Interviewer: The target is the heat shock protein Hsp20 from Nitrososphaerota, possibly a single domain of it: MTKDQKPQFKAREAEAKNWVYDLIKGDNQFVFVAEVPGPDDKIMVRLIDGILYVRGSGGFSKEVIIEGSNEMQISDFKYRNGVLTLKIN

The starting design is an 88-residue minibinder: LNIAHMLIGDYTVKLRYDKNRGYIAKVLLEDGSEREFTVSFYDYGPVPIKGVSEEEKKKINEVIKEAIKENEEFEKEIEELEKEKENQ

Co-folded model of the target and the binder:
């Protein structure tokens, strides 16, 4: 029995598609910038235990591990022209 | 606190769950103000909203229902992933 398998991203990883994002580490903060499909105007983000969950239009579903963010919160959320910008601190 | 940050239509919503109050939604309204709504565990019906047009009341109620739906679908997704991890 393998408890060490990585199941949570398995289906998304199998699509062999790379999502491009920028993560900018600052003094006790992160700025996250990524293209997220719109424009049906439905986006959800959650930061849980150092994992940023991003859900967007058309079934868009991505997860990003942000080391050092375990006790932080999303403090700013912007979406313009298909670009999501978050501040995490 | 685990806060879901959402954009639904023209509305920005911060959704959290309180064990004693149910869902609490902060919605950025069309006039630029942010207003907090509490949604009972026992009744997900229309949220009482004062000081806005009837048209905006309908939009806000739909947005809050959609926000809760999206959050619950996310929670179920995470639970299913955790079950698969344990079963492997």
């Amino acid at each position: 029995m393998t408890k060490d398998q990585k199941p949570q991203f398995k289906a998304r990883e199998a699509e062999a598609k790379n999502w491009v994002y920028d993560l900018i580490k600052g003094d006790n903060q992160f700025v996250f910038v990524a293209e997220v499909p719109g424009p049906d105007d439905k986006i959800m983000v959650r930061l849980i235990d150092g994992i940023l969950y991003v859900r967007g239009s058309g079934g868009f579903s991505k997860e990003v591990i942000i080391e050092g963010s375990n006790e932080m919160q999303i403090s700013d959320f912007k979406y313009r022209n298909g670009v999501l910008t978050l501040k995490i601190n | 606190l685990n806060i879901a940050h959402m954009l639904i239509g023209d509305y920005t919503v911060k959704l959290r769950y309180d064990k004693n109050r149910g869902y609490i939604a902060k919605v950025l309204l069309e006039d630029g103000s942010e207003r907090e709504f509490t949604v009972s565990f026992y009744d997900y019906g229309p949220v009482p909203i004062k000081g806005v047009s009837e048209e905006e009341k309908k939009k806000i109620n739909e947005v809050i229902k959609e926000a809760i739906k999206e959050n619950e679908e996310f929670e179920k997704e995470i639970e299913e992933l955790e079950k698969e991890k344990e079963n492997q």

Where do they meet?

Designer: The binder's first strand pairs with a target strand, through backbone hydrogen bonds from binder His5 and Leu7 to target Val45 and Ile43. The binder's helix lies across target Met44, Arg46, Tyr53 and Arg55, and its glutamates form salt bridges with both arginines and target Lys42. All structures and binding effects here are computed by a predictive model, not measured.

Interviewer: What does F74L+I78M do?

Designer: Predicted affinity is much lower. On the binder's helix, Phe74 spans target Met44, Arg46, Ile48, Tyr53 and Arg55. Leucine loses Ile48 and Arg55, although binder Met78 now reaches Ile48. A broad ring probably covers this surface better, but the two edits aren't separated.

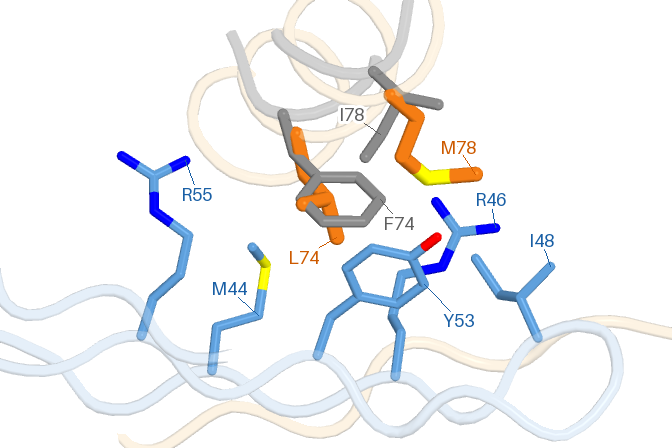
F74L+I78M beside target Met44, Arg46, Ile48, Tyr53 and Arg55, with old side chains gray, new ones orange and target residues blue. Each close-up shows one of several predicted models, with close polar atoms joined by dashes; the text counts only contacts that most of the models share.

Interviewer: And I3D+L81F?

Designer: That is a poorer predicted binder. Binder loop position 3 only grazes target Val45 and Arg46 either way, and helix position 81 has no lasting contact before or after. Binder Asn2 even gains hydrogen bonds to target Arg46 and Leu47, so the contacts don't explain the decline.

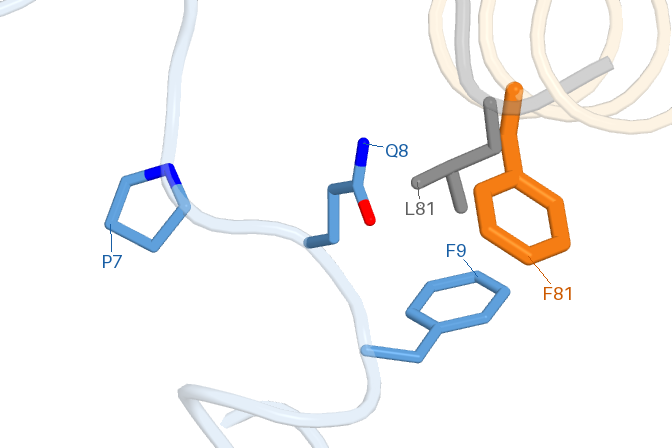
L81F with target Pro7, Gln8 and Phe9.

Interviewer: How about L1F+A4L+Q88K?

Designer: Predicted affinity decreases sharply. The binder's two ends make little or no contact. In its strand, Ala4 rests against target Met44 and Arg46, while leucine keeps only Met44. Leucine may be too bulky there, though either terminal edit could contribute.

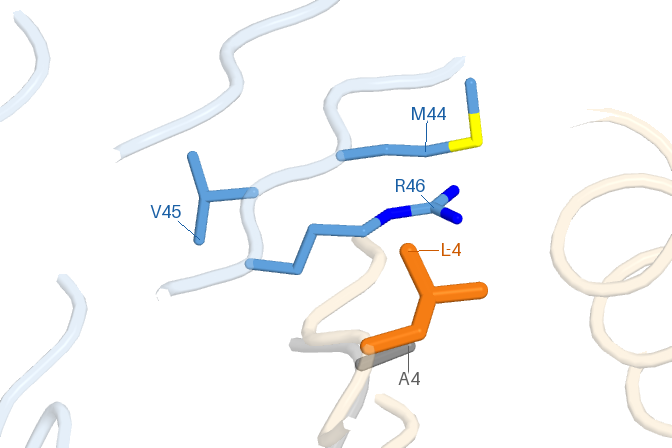
A4L with target Met44, Val45 and Arg46.

Interviewer: What happens with L7A+I78M?

Designer: The pair is expected to hurt badly, and the model cannot place the binder with confidence. Binder Leu7 normally lies against target Phe77 and Tyr79, and Ile78 against target Tyr53. Alanine plausibly removes a hydrophobic anchor, but I78M features in both this loss and an earlier one, so it may share the blame.

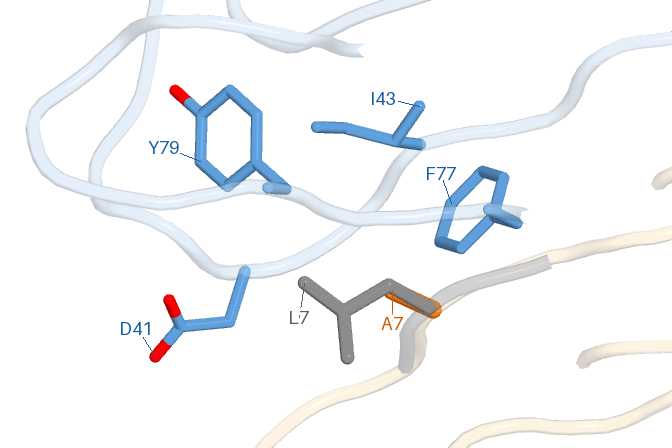
L7A, laid onto the earlier design's pose, with target Asp41, Ile43, Phe77 and Tyr79.

Interviewer: Where does A4T+K85R lead?

Designer: Predicted affinity is higher, making this the best design so far. Binder Lys85 has no stable contact, whereas arginine lies against target Ile51, hydrogen-bonds to Tyr53 and forms a salt bridge with Glu63. Binder Thr4 only brushes the target, and binder Asn71 loses its hydrogen bond to target Arg46. Arginine's reach and multiple donors offer a likely explanation, though threonine also suits a strand.

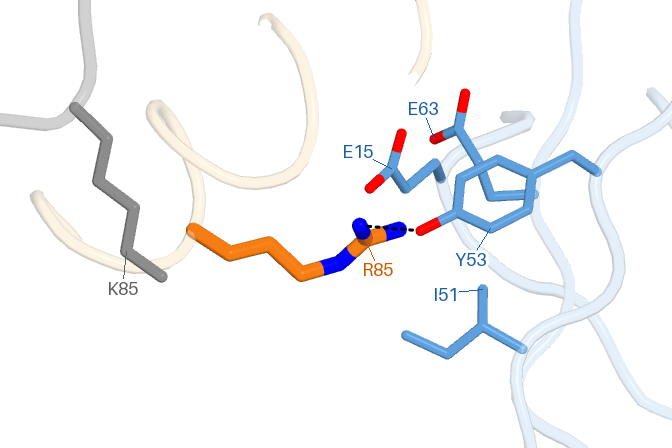
K85R, with the old binder laid onto the new pose, near target Ile51, Tyr53 and Glu63.

Interviewer: With those in place, what about E70Y?

Designer: Predicted affinity increases, and the edit is kept. Like the glutamate, the binder's new helix tyrosine touches target Lys42 and Met44. The salt bridges from binder positions 66 and 70 to that lysine disappear, while binder Leu7 gains target Pro39. I infer that a ring against those long side chains is worth more than the charge pairs.

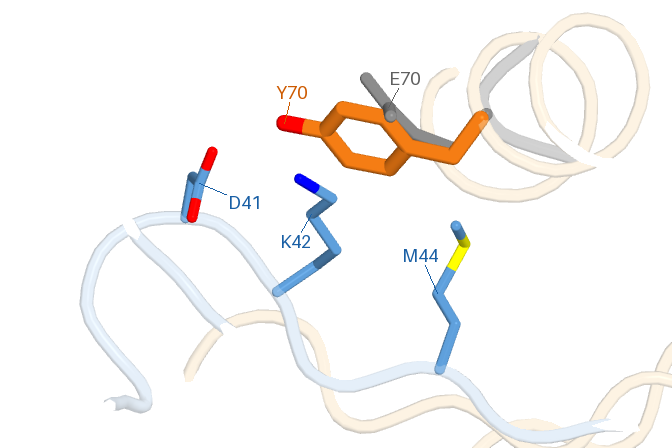
E70Y with target Asp41, Lys42 and Met44.

Interviewer: What does H5M change?

Designer: It is predicted to be strongly deleterious. Methionine keeps the backbone bond to target Val45 and the contacts with target Val45, Ile74 and Phe77. Only a distant contact goes, between binder Leu81 and target Glu63. That hardly explains the loss; perhaps histidine's flat, polar ring fits better than a flexible chain.

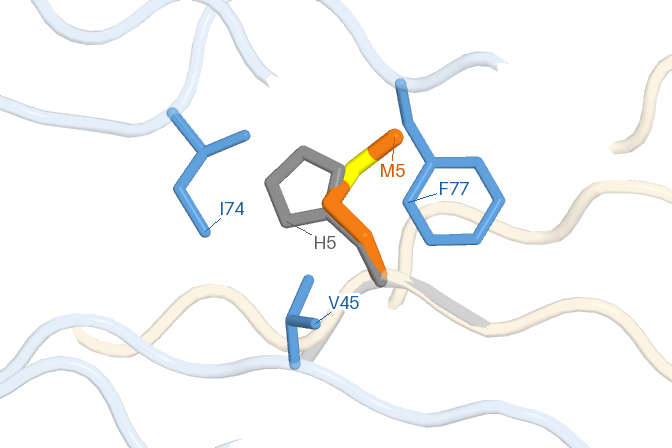
H5M with target Val45, Ile74 and Phe77.

Interviewer: And E77W+E82Q, on the helix?

Designer: Predicted affinity is lower. Binder Glu77 gives up its salt bridge with target Arg55, and tryptophan spreads over target Tyr53, Arg55, Ser61 and Lys62. Binder position 82 stays marginal. Touching more residues apparently doesn't replace the charge pair, although binder Leu7 and Leu81 also lose contacts.

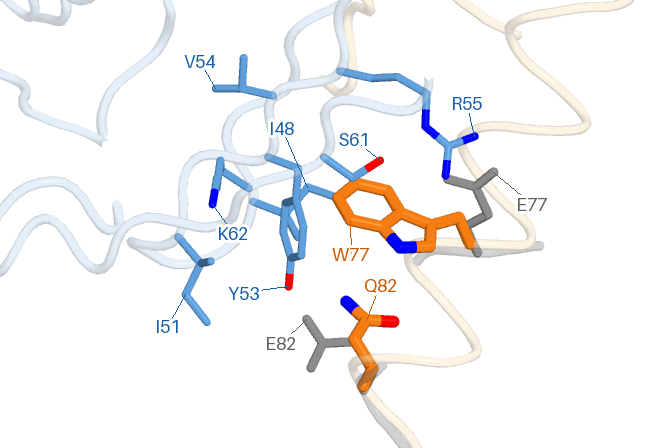
E77W+E82Q with target Tyr53, Arg55, Ser61 and Lys62.

Interviewer: How does H5L+Y70V fare?

Designer: It is a far poorer predicted binder. Both new residues keep their predecessors' target neighbours, and binder Glu66 regains its salt bridge with target Lys42, but binder Leu7 loses target Pro39. Each edit replaces a ring with an aliphatic group, so shape may matter, as it seems to with H5M.

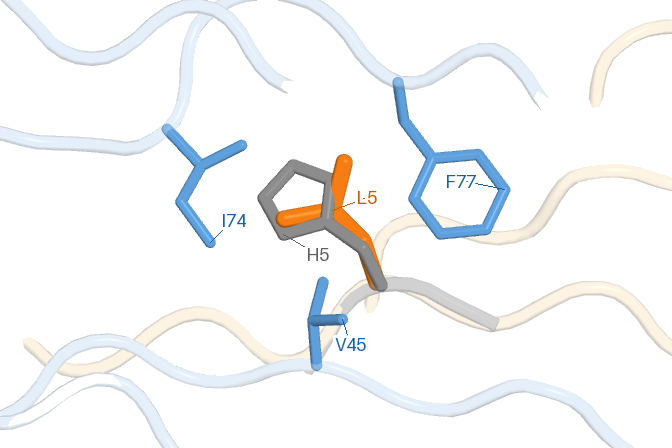
H5L with target Val45, Ile74 and Phe77.

Interviewer: What about I3V alone?

Designer: It is predicted to be neutral, and isn't carried forward. Valine still skims target Val45 and Arg46, dropping only a faint contact with target Gln73. The extra carbon in this binder loop seems to add little.

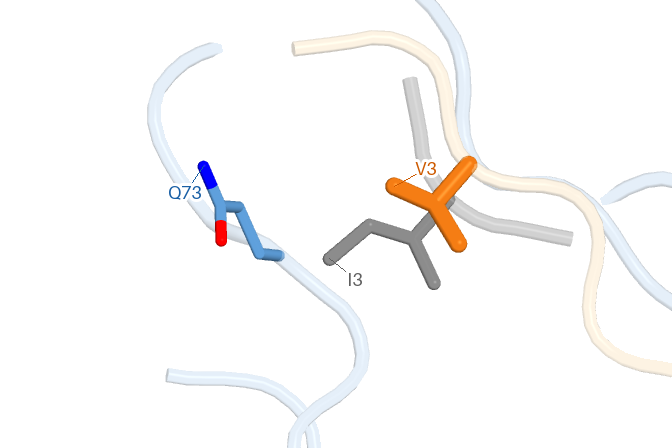
I3V with target Gln73.

Interviewer: And L7M+R85V?

Designer: Predicted affinity decreases. Binder Met7 retains all of leucine's contacts, but Val85 cannot make arginine's hydrogen bond to target Tyr53. Binder Tyr70 and Phe74 also lose some packing. The missing arginine is a reasonable suspect, without being isolated.

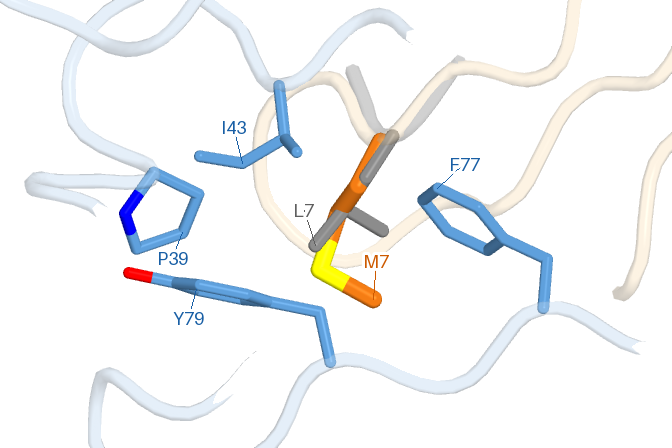
L7M with target Pro39, Ile43, Phe77 and Tyr79.

Interviewer: What comes of A25L+I60V+E82M?

Designer: This is a better predicted binder and becomes the best design so far. Binder positions 25, in the third strand, and 60, in the helix, have no lasting target contact, and Met82 grazes target Tyr53 just as glutamate does. The contacts don't account for the gain; altered packing within the binder is one possibility.

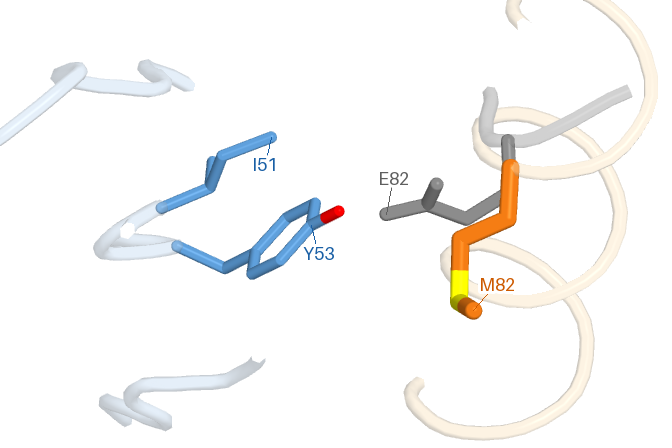
E82M with target Ile51 and Tyr53.

Interviewer: From there, M6L+G9L+Y70N?

Designer: Predicted affinity falls steeply. Binder Leu6 still meets target Met44, but Asn70 loses target Lys42, and loop residue Leu9 lacks glycine's light touch on target Pro39. Binder Thr4 and Leu7 lose contacts too. This fits a preference for a ring at 70, though replacing glycine could also strain the loop.

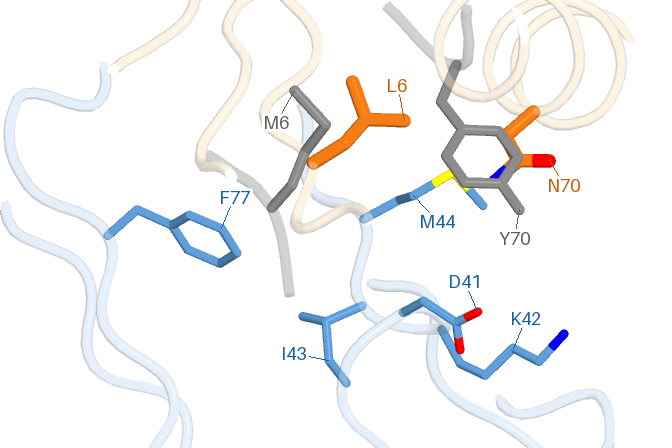
Y70N and M6L with target Lys42, Ile43 and Met44.

Interviewer: What does E77V+L81M+R85F do?

Designer: It is expected to hurt considerably. Binder Val77 cannot form the salt bridge with target Arg55, Met81 trades target Glu63 for Ser61, and Phe85 lacks arginine's contact with target Ile51. Making this helix stretch more hydrophobic probably suits its partly charged partner poorly.

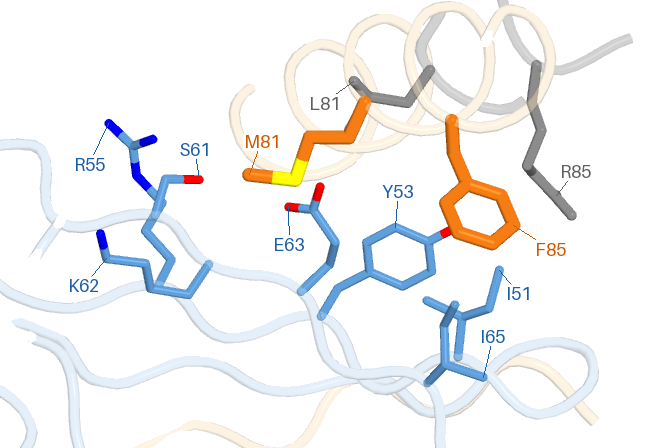
L81M and R85F with target Ile51, Tyr53, Ser61 and Glu63.

Interviewer: And M6F?

Designer: Predicted affinity is lower. Phenylalanine still touches target Met44, but binder Thr4, Tyr70 and Phe74 lose target Arg46, Met44 and Val45, respectively. The rigid ring may crowd neighbours that methionine accommodates.

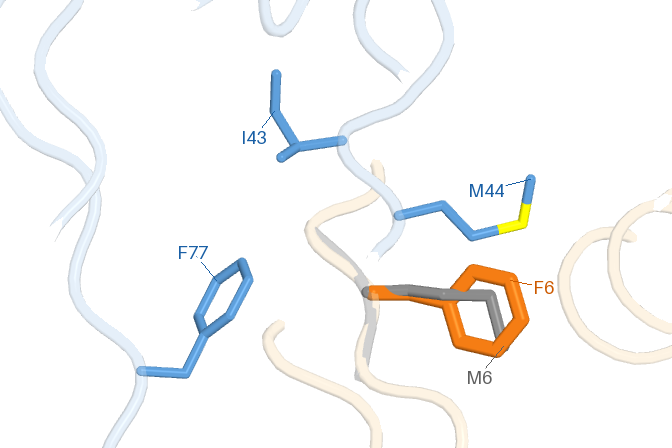
M6F with target Ile43, Met44 and Phe77.

Interviewer: What about L1Q?

Designer: Predicted affinity is essentially unchanged, and leucine stays. The binder's first residue loses only a glancing contact with target Gln73, which suggests it contributes little.

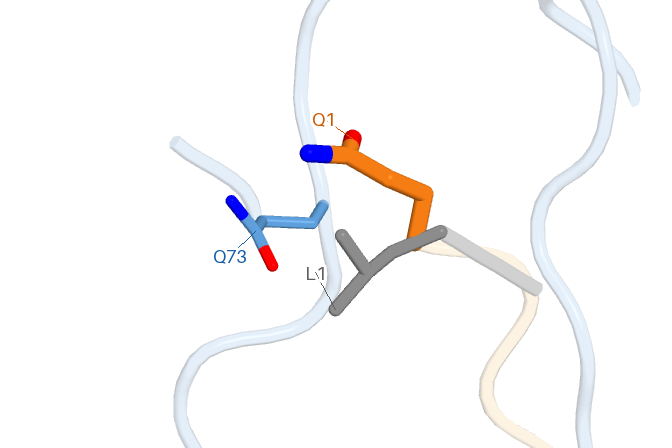
L1Q with target Gln73.

Interviewer: How does L7F compare?

Designer: It is predicted to be neutral, so it isn't adopted. Phenylalanine keeps the backbone bond and the contacts with target Pro39, Ile43, Phe77 and Tyr79, while binder Ile8 picks up target Lys42. This hydrophobic patch seems to accept either large side chain.

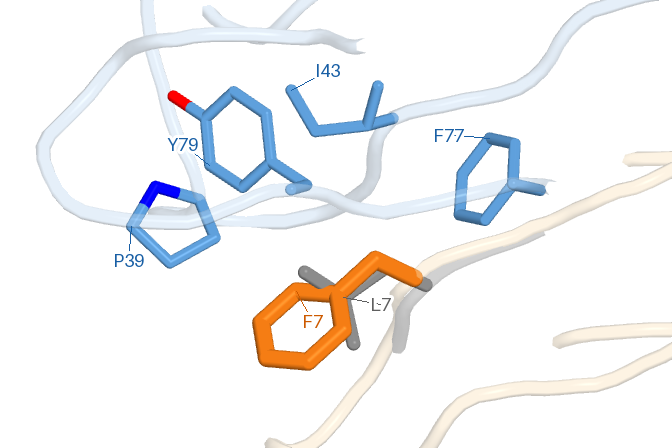
L7F with target Pro39, Ile43, Phe77 and Tyr79.

Interviewer: And I3L+L7T?

Designer: Predicted affinity is far lower. Binder Leu3 remains peripheral. Binder Thr7 adds a hydrogen bond to the backbone of target Ile43, but of leucine's packing partners it keeps only target Phe77. As with alanine, a small residue probably leaves the patch uncovered, though neither is tested alone.

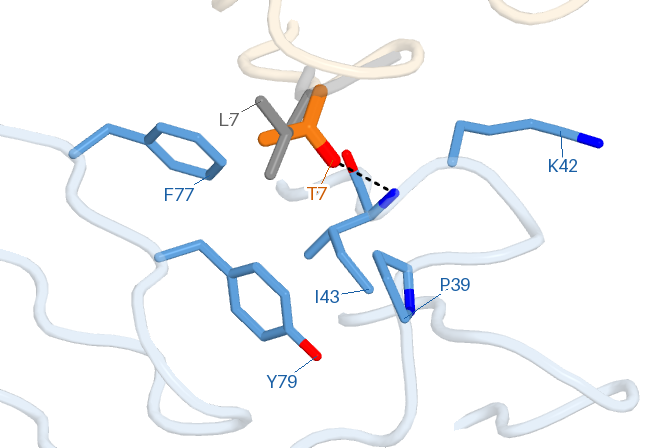
L7T with target Pro39, Ile43, Phe77 and Tyr79.

Interviewer: Which design comes out best overall?

Designer: The one carrying A4T+A25L+I60V+E70Y+E82M+K85R. It is a much better predicted binder than the start, with a confidently modelled interface.

Its sequence is: LNITHMLIGDYTVKLRYDKNRGYILKVLLEDGSEREFTVSFYDYGPVPIKGVSEEEKKKVNEVIKEAIKYNEEFEKEIEELMKERENQ

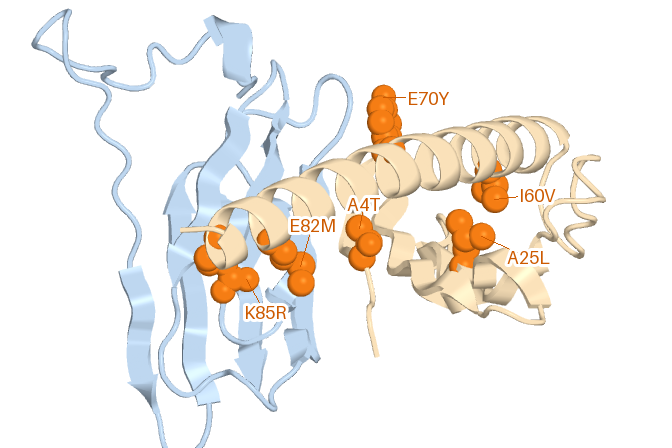
The whole final complex, with the target pale blue, the binder pale orange and side chains that differ from the start as orange spheres.

Interviewer: So what does this target want from a binder?

Designer: The predictions favor a strand paired with target Ile43 and Val45. It carries histidine at binder position 5, methionine rather than phenylalanine at 6, and a large hydrophobic residue, leucine or phenylalanine, at 7 against target Phe77 and Tyr79.

On the helix, they favor tyrosine at 70 over target Lys42 and Met44, and phenylalanine at 74 across target Met44, Arg46, Tyr53 and Arg55. Binder Ile78 and Leu81 cover target Tyr53, Glu75 and Glu77 pair with the target's two arginines, and Arg85 reaches target Ile51. Much of this rests on combined edits, so the individual contributions are uncertain.

The predictions argue against shrinking binder position 7, replacing the rings at 5, 70 or 74, or making 77 and 85 hydrophobic. Extra contacts alone are no guarantee of higher predicted affinity.